# Antibody Fv variants against a DUF190 domain-containing protein

Target, a DUF190 domain-containing protein from Nitrososphaerota: MQMDCGSFKIKKLKNSLKYYLPRVEGYLEVIKQLSAEFQGMSLIEFDGYFENKIEPAKYVMAEVHLDILDENKIIEQANCIRTQLNQKSLAIQINNELILVDGN

Starting Fv, numbered sequentially along each chain: VH: EVQLVQSGAEVKKPGSSVKVSCKASGGNFSKDATSWVRQAPGQGLEWMGVIVVSFDIINYAQKFQGRVTITADESTSTAYMELSSLRSEDTAVYYCARASADGSSIAELLYWGQGTLVTVSS VL: NFMLTQPHSVSESPGKTVTISCTRSSGNIRSSTVQWYQQRPGSAPTTVIYDNNKRPSGVPDRFSGSIDSSSNSASLTISGLKTEDEADYYCQSYTLDYTYFVFGGGTKLTVL

Backbone model:
């Protein structure tokens, strides 16, 4: 006898969004802020080099999937995060495009 | 100018379902977002869900997931909200509200229907 | 997800100015926009502010909205109060993924 697994529904989340956060002062607060905006978020720590050699090499990537992606609001939020972390640049990825949000 | 006209008041028994309609005029029905919001007597506003027809997007508030179904008929510019397994605490005024596709967000509710009172009693 | 907290009631005299606060419990108030709705007794809500500080057509300029990042809050300010402004006022916001729209608990404005 096969087990009855019940009925189900699916929901496809068409967009992916990744924040590449340097693990500098304030980054845990940024992660907390991001978690208030999304139903789920995956965190992956990694070592990387994004610009000049004096920047910290340690990062965390925060990945979310969402159905509706408002690119302008996401980019504006990324600029606020860049400022909170006192960075010249912050990288995010929307689907297959890496976007560098630079300060003046 | 956008106008939203809802179906009339309903009296329902516990365990039954209700389907409320919201006919739109003006705006762009397929691109505009339609939300459903309810208000129990003496209580505040509570979001139930949203539909954006052109993107096949439907989101339900977790509280109503499994009991609410939101649909739309583009040919008549009418959105529908159906709430099943009704209980006495579902007694409320049900509103449709619309965000314009030309505005800044699907969550910015610019136009409101007149409301539909649903009374659930034995 | 998050909550929006408003005072339960406020009151002020005609001609004066009142401010209604709306505080976001988690995340950043600037992540999304804040709307304000007016609801007179027995009537449907109407929108008085959207996108933090914009007024729909027909809303008088004595209604204004603002954001305060330091307190993680939004405010609705009504100057030149009129007796017709007596109503319930709700703030509203949403998560950036549009899966969660939330209203504040509402504020009853009394004009005496």
């Amino acid at each position: 006898m096969q087990m009855d697994c019940g009925s189900f529904k699916i929901k496809k989340l068409k967009n992916s969004l990744k924040y590449y956060l340097p693990r500098v002062e304030g980054y845990l607060e940024v992660i907390k802020q991001l978690s208030a905006e999304f139903q789920g978020m995956s965190l992956i720590e990694f070592d990387g080099y994004f610009e000049n050699k004096i920047e910290p090499a340690k990062y965390v990537m925060a990945e979310v999937h969402l159905d509706i992606l408002d690119e302008n609001k996401i980019i504006e939020q990324a600029n606020c995060i860049r400022t909170q972390l006192n960075q010249k640049s912050l990288a995010i990825q929307i689907n297959n495009e890496l976007i560098l949000v630079d300060g003046n | 100018e956008v106008q939203l006209v809802q179906s009339g008041a309903e009296v329902k028994k516990p365990g039954s379902s209700v389907k409320v309609s919201c006919k739109a005029s003006g705006g762009n029905f397929s691109k505009d977002a339609t939300s459903w919001v309810r208000q129990a007597p003496g209580q505040g506003l509570e979001w139930m869900g949203v539909i954006v027809v052109s993107f096949d997007i439907i989101n339900y508030a977790q509280k109503f997931q499994g009991r609410v179904t939101i649909t739309a008929d583009e040919s008549t510019s009418t959105a529908y909200m159906e709430l099943s397994s009704l209980r006495s605490e579902d007694t409320a005024v049900y509103y449709c509200a619309r965000a314009s596709a030309d505005g800044s967000s699907i969550a910015e509710l610019l136009y409101w229907g007149q409301g539909t009172l649903v009374t659930v009693s034995s | 997800n998050f909550m929006l907290t408003q005072p339960h009631s406020v009151s002020e005299s005609p001609g004066k100015t009142v401010t209604i606060s709306c505080t976001r419990s988690s995340g950043n108030i600037r992540s999304s926009t804040v709307q304000w709705y007016q609801q007179r007794p027995g009537s449907a809500p109407t929108t008085v502010i959207y996108d933090n500080n914009k007024r729909p057509s027909g809303v008088p300029d004595r209604f204004s909205g603002s954001i305060d990042s330091s307190s993680n809050s939004a405010s609705l300010t009504i100057s030149g109060l009129k007796t017709e402004d007596e109503a319930d006022y709700y703030c509203q916001s949403y998560t950036l993924d549009y899966t969660y729209f939330v209203f504040g608990g509402g504020t009853k404005l009394t004009v005496l």

All structures and effects on binding described here were predicted from modelled interfaces, not measured.

## The CDR3 loops and light CDR1

The first variant changed heavy serine 105 to lysine, where the serine had grazed target Lys73. In summary, the prediction was a neutral change, and the starting design remained the parent. The lysine found no lasting contact, suggesting that its extra length went unused.

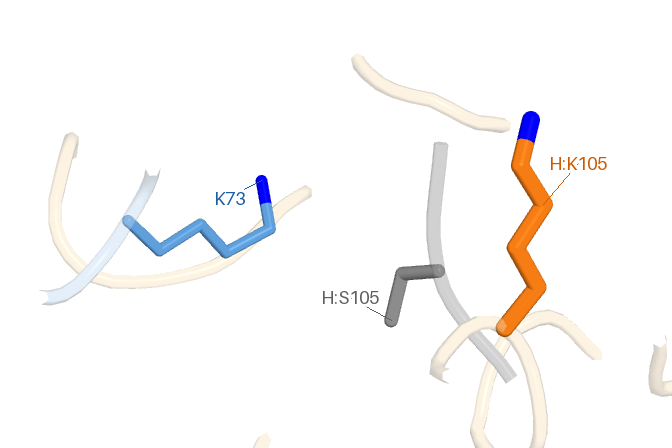
Heavy serine 105 to lysine near target Lys73, with the old side chain gray, the new one orange and target residues blue. In every panel, a dashed line is a polar contact in that particular model; only those that persist from model to model count as bonds in the text.

Light threonine 99 to glycine removed a side chain that rested against target Gln39. Grafting it onto the parent left the predicted grip about the same, and it was not kept. Glycine only skimmed Gln39, but light Asn1 and Asp97 gained hydrogen bonds to that residue, perhaps compensating.

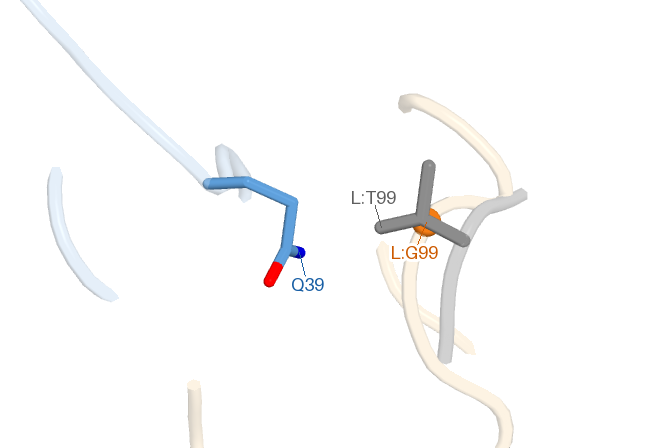
Light threonine 99 to glycine beside target Gln39.

Four light mutations came together: asparagine 28 to serine, serine 31 to glycine, aspartate 97 to serine and threonine 99 to glycine. Asn28 had brushed target Glu37, Ser31 had hydrogen-bonded to it, Asp97 had engaged target Phe38, Leu66 and the Gln39 backbone, and Thr99 had met Gln39. Predicted affinity was far lower than the parent's. No reliable binding pose emerged, so the loss could not be assigned to any one mutation.

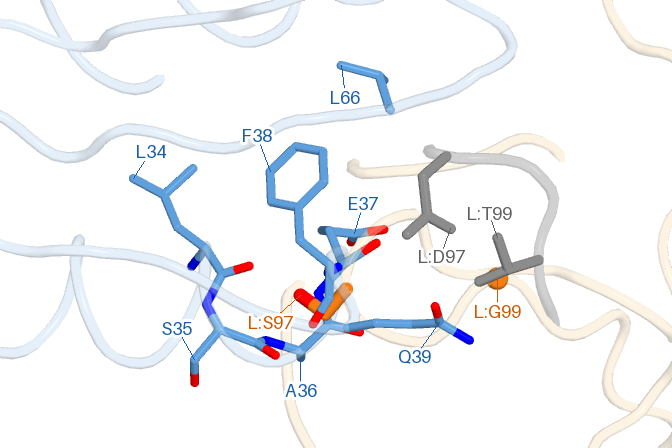
Light aspartate 97 to serine and threonine 99 to glycine, overlaid on the parent's pose near target Phe38, Gln39 and Leu66.

Light serine 31 to methionine replaced the hydrogen-bond partner of target Glu37. This was a predicted improvement and became the parent. Methionine lay against target Gln33, Glu37, Gln77 and Ile81, while target Lys73 gained packing from heavy Ser105 and a salt bridge with heavy Glu108. The long, flexible side chain probably helped by covering surface that serine could not reach.

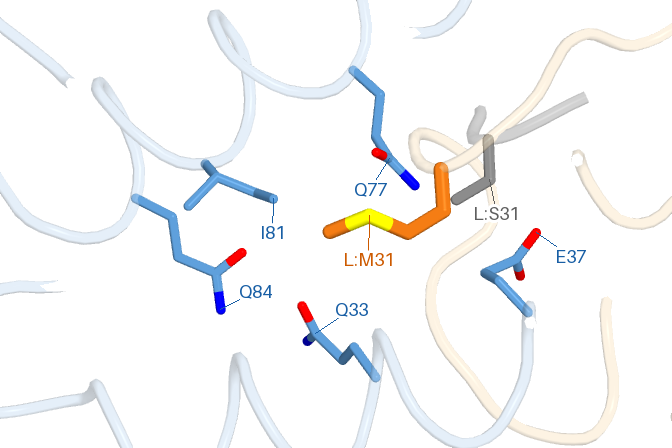
Light serine 31 to methionine among target Gln33, Glu37, Gln77 and Ile81.

The next variant changed light arginine 30 to tryptophan, methionine 31 to lysine, tyrosine 94 to glutamine and leucine 96 to phenylalanine. Besides the methionine's contacts, Arg30 had leaned on target Cys80, Tyr94 had grazed target Glu37 and Lys73, and Leu96 had nestled against target Lys73, Ile74 and Gln77. Grafting these onto the parent greatly loosened its predicted grip. The variant had no dependable pose; crowding by the new aromatic rings was one possible cause, but no mutation was isolated.

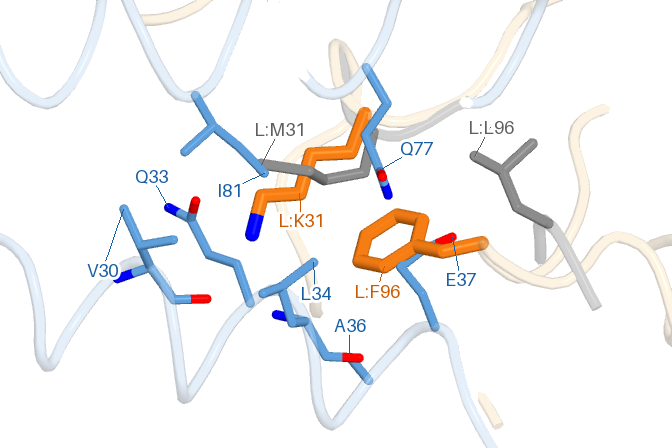
Light methionine 31 to lysine and leucine 96 to phenylalanine, overlaid on the parent's pose near target Gln33, Glu37 and Gln77.

## Heavy CDR2

Heavy valine 52 to isoleucine was paired with heavy phenylalanine 55 to glutamate. Val52 had lacked a stable contact, and Phe55 had made a backbone hydrogen bond to target Lys14. Predicted affinity was higher than the parent's, and both mutations were carried forward. Ile52 just reached target Ile68, and Glu55 lightly touched Lys14. Added hydrophobic bulk or charge attraction may have helped, though such faint contacts explained little.

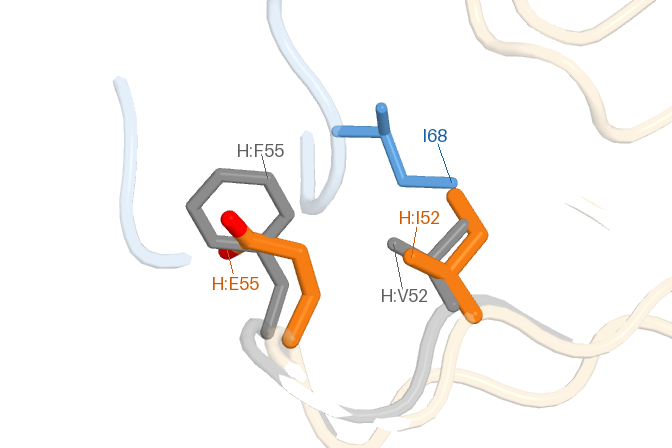
Heavy phenylalanine 55 to glutamate and valine 52 to isoleucine, with target Ile68.

## Around target Glu37 and Lys73

Light serine 32 to methionine enlarged a residue that had only brushed target Glu37. In summary, it was a predicted setback. Methionine pressed against target Lys73, but heavy Ile57, Ser105 and Ile106 lost their packing on target Asp67, Lys73 and Ile68, respectively. The added bulk may have displaced the heavy chain.

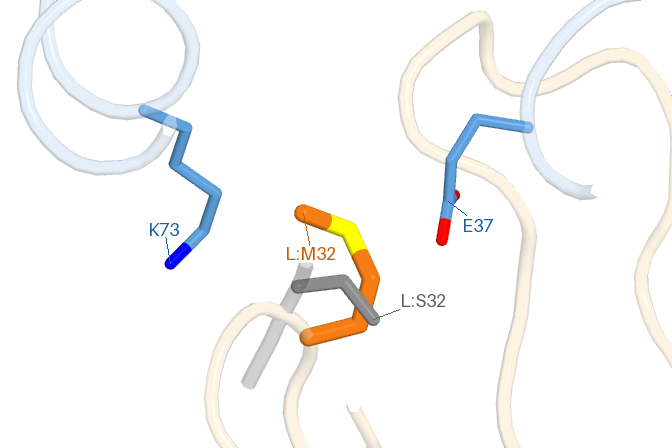
Light serine 32 to methionine near target Glu37 and Lys73.

Light serine 32 to asparagine put a polar amide at the same spot beside target Glu37. Grafting it onto the parent loosened the modelled grip. Asparagine hydrogen-bonded to Glu37, but light Met31 lost its packing there, and heavy Ser105 and Glu108 lost their hold on target Lys73. With these neighbours, the new bond apparently cost more than it returned.

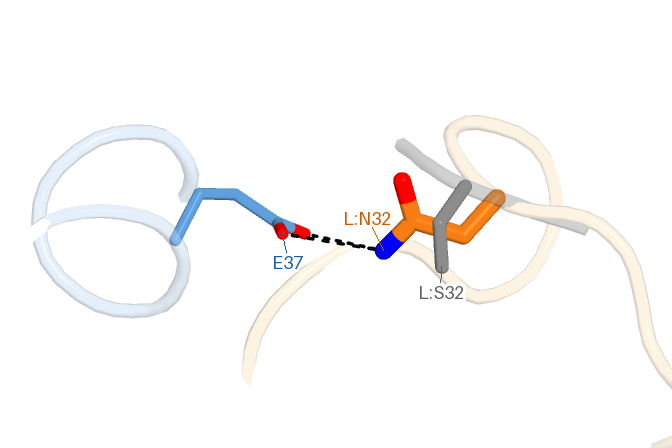
Light serine 32 to asparagine beside target Glu37.

Light serine 32 to asparagine was then combined with light methionine 31 to serine, shortening the side chain that spanned target Gln33, Glu37, Gln77 and Ile81. Computed affinity was lower than the parent's. Asn32 again bonded to Glu37, but Ser31 merely skimmed Glu37 and Gln77, and the same heavy contacts with target Lys73 disappeared. The lost contacts probably outweighed the gains.

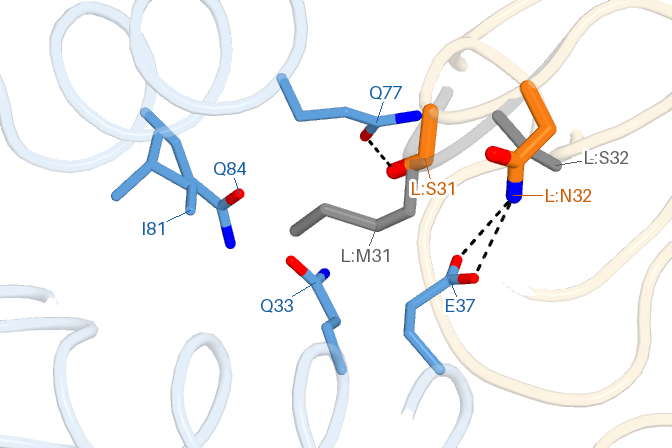
Light methionine 31 to serine and serine 32 to asparagine near target Gln33, Glu37, Gln77 and Ile81.

Light tyrosine 94 to arginine replaced a ring in marginal contact with target Glu37 and Lys73. The prediction amounted to a setback. Arginine touched both just as faintly, and the salt bridge from heavy Glu108 to Lys73 was lost. A positive charge so near that lysine may have been unfavorable.

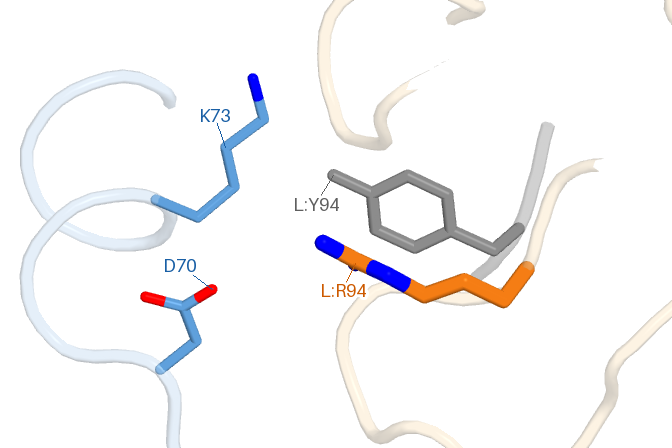
Light tyrosine 94 to arginine near target Asp70 and Lys73.

Light methionine 31 to histidine altered the residue lying across target Gln33, Glu37, Gln77 and Ile81. Grafting it onto the parent improved the predicted grip, and it was kept. Histidine preserved that packing and added hydrogen bonds to target Gln77 and Gln84. A ring with polar nitrogens plausibly suited this glutamine-rich surface.

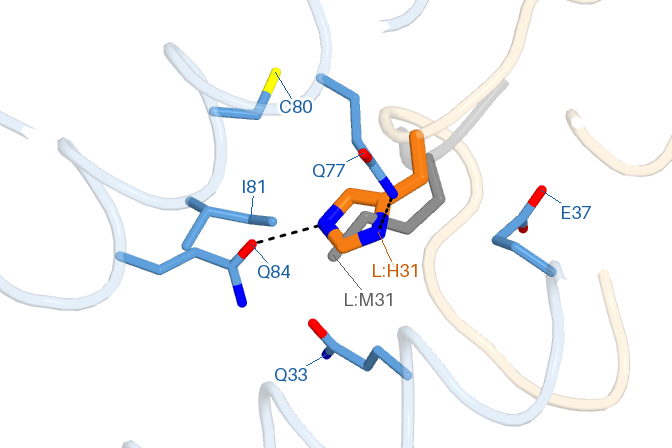
Light methionine 31 to histidine among target Gln33, Glu37, Gln77, Ile81 and Gln84.

Heavy isoleucine 106 to valine came with light histidine 31 to serine, serine 32 to asparagine and tyrosine 94 to alanine. Ile106 had rested on target Ile68, His31 had covered the glutamine-rich patch, and Ser32 and Tyr94 had grazed target Glu37, the tyrosine also reaching Lys73. Predicted affinity was higher, making this variant the parent. Val106 stayed on Ile68, Ser31 hydrogen-bonded to Glu37, Asn32 lay against Lys73, and Ala94 brushed Glu37. Heavy Ile58 and Asn59 gained hydrogen bonds to target Lys11, and Asn59 to target Asp67. Since the Ser31–Asn32 pair had fared worse earlier, the smaller residues at light 94, heavy 106 or both probably let the Fv settle differently.

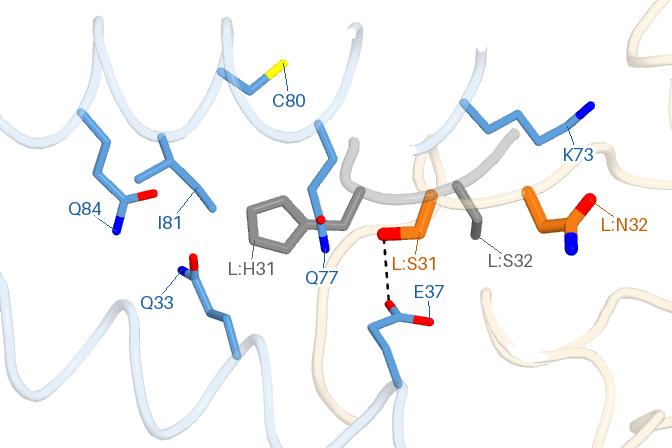
Light histidine 31 to serine and serine 32 to asparagine near target Glu37, Lys73, Gln77 and Gln84.

## Around target Ile68, Asp70 and Lys14

Light aspartate 97 to alanine was paired with light tyrosine 98 to serine. Asp97 had contacted target Phe38, Leu66 and the Gln39 backbone, while Tyr98 had covered target Ile68 and Asp70 and hydrogen-bonded to the latter. In summary, this was a large predicted setback. No pose could be assigned with confidence, perhaps because the short replacements gave up both packing and hydrogen bonds.

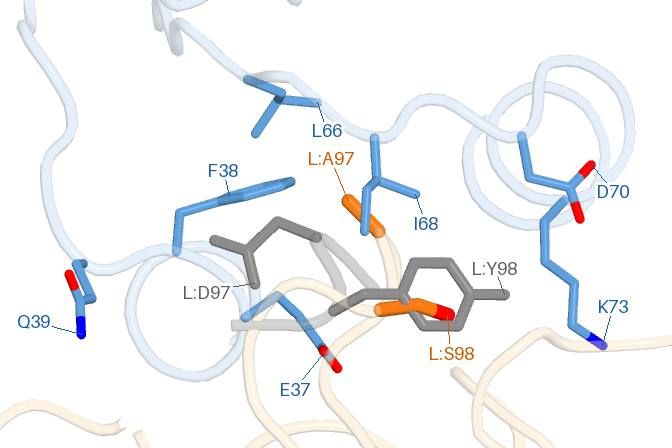
Light aspartate 97 to alanine and tyrosine 98 to serine, overlaid on the parent's pose near target Phe38, Gln39, Leu66, Ile68 and Asp70.

Light tyrosine 98 to methionine accompanied three heavy mutations: asparagine 59, serine 104 and valine 106, each to threonine. Alongside the tyrosine's contacts, Asn59 had bonded to target Lys11 and Asp67, Ser104 had made a backbone hydrogen bond to target Lys73, and Val106 had met target Ile68. Grafting the set onto the parent sharply loosened its computed grip. Thr106 and Met98 still reached Ile68, but Thr59 and Thr104 held no stable contacts, and Met98 missed target Asp70. Any of these losses could have contributed.

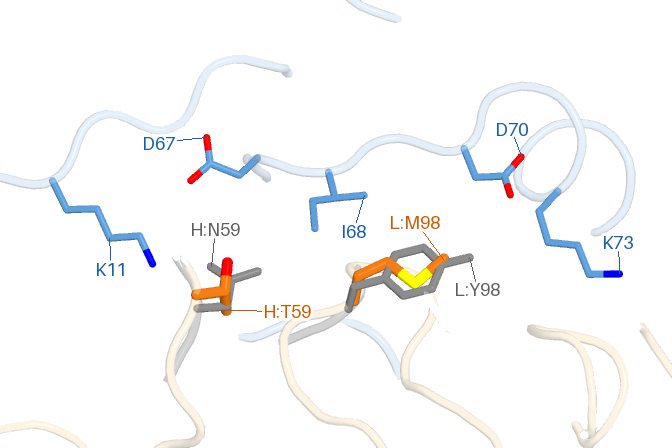
Light tyrosine 98 to methionine and heavy asparagine 59 to threonine near target Lys11, Asp67, Ile68 and Asp70.

Light tyrosine 98 to methionine was then made alone, removing the ring from target Ile68 and Asp70. Predicted affinity was far lower than the parent's. Methionine retained only Ile68, and heavy Ile52, Ile58 and Asn59 also lost contacts. This mutation thus sufficed for a large loss, probably because methionine lacked both the rigid ring and the hydroxyl that could bond to Asp70.

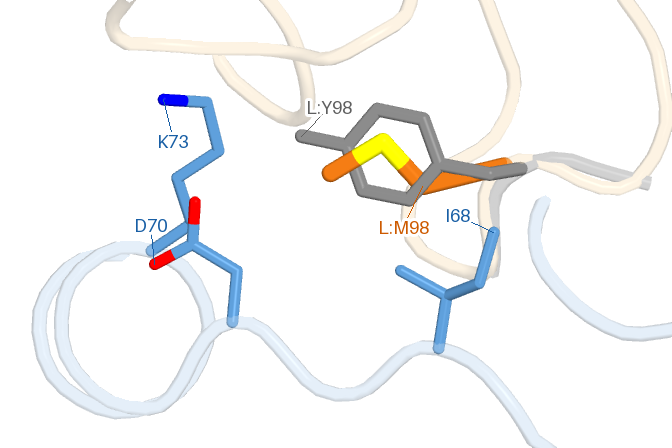
Light tyrosine 98 to methionine near target Ile68, Asp70 and Lys73.

Heavy glutamate 55 to tyrosine replaced an acid in glancing contact with target Lys14. The result was a predicted setback, and the parent stood. Tyrosine made no lasting contact. Together with the earlier replacement of phenylalanine, this suggested that a negative charge suited the lysine's surroundings better than an aromatic ring.

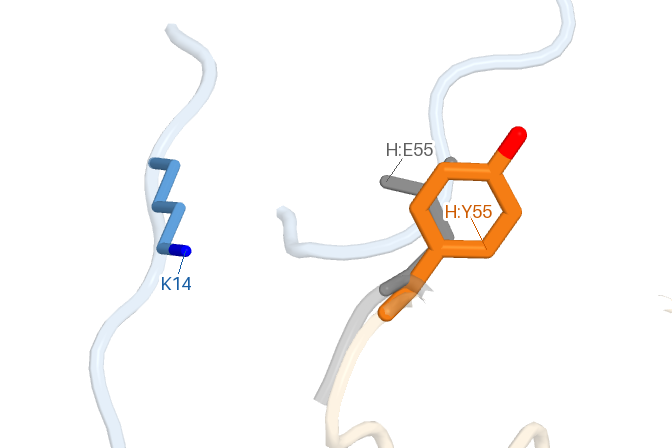
Heavy glutamate 55 to tyrosine near target Lys14.

## The whole interface

The best design carried heavy Ile52, Glu55 and Val106 with light Asn32 and Ala94, and was predicted to bind far better than the start.

Its sequence: VH: EVQLVQSGAEVKKPGSSVKVSCKASGGNFSKDATSWVRQAPGQGLEWMGVIIVSEDIINYAQKFQGRVTITADESTSTAYMELSSLRSEDTAVYYCARASADGSSVAELLYWGQGTLVTVSS VL: NFMLTQPHSVSESPGKTVTISCTRSSGNIRSNTVQWYQQRPGSAPTTVIYDNNKRPSGVPDRFSGSIDSSSNSASLTISGLKTEDEADYYCQSATLDYTYFVFGGGTKLTVL

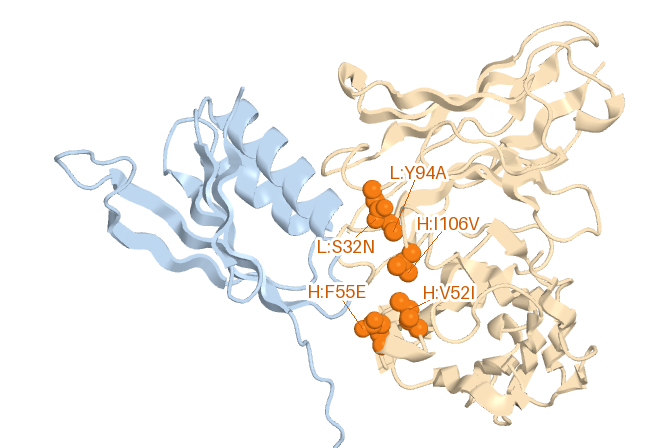
The final complex, with the target pale blue, the binder pale orange and side chains differing from the start as orange spheres.

The predictions favored an interface built around light CDR3. Tyrosine at light 98, covering target Ile68 and bonding to Asp70, had the clearest support. Hydrophobic light Leu96 fitted against target Phe38 and the Lys73–Gln77 helix, and light Asp97 bonded to the target Gln39 backbone, though neither was mutated alone. Aliphatic side chains at heavy 52, 57 and 106 gathered around target Ile68. Polar support came from heavy Asn59 at target Lys11 and Asp67, an acid at heavy 55 near target Lys14, and light Arg24 and Ser31 at target Glu37.

At light 31, histidine led the single mutations, while serine with light Asn32 came out ahead only alongside light Ala94 and heavy Val106. The predictions disfavored replacing light Tyr98, enlarging light 32 on its own, and placing arginine at light 94 or tyrosine at heavy 55.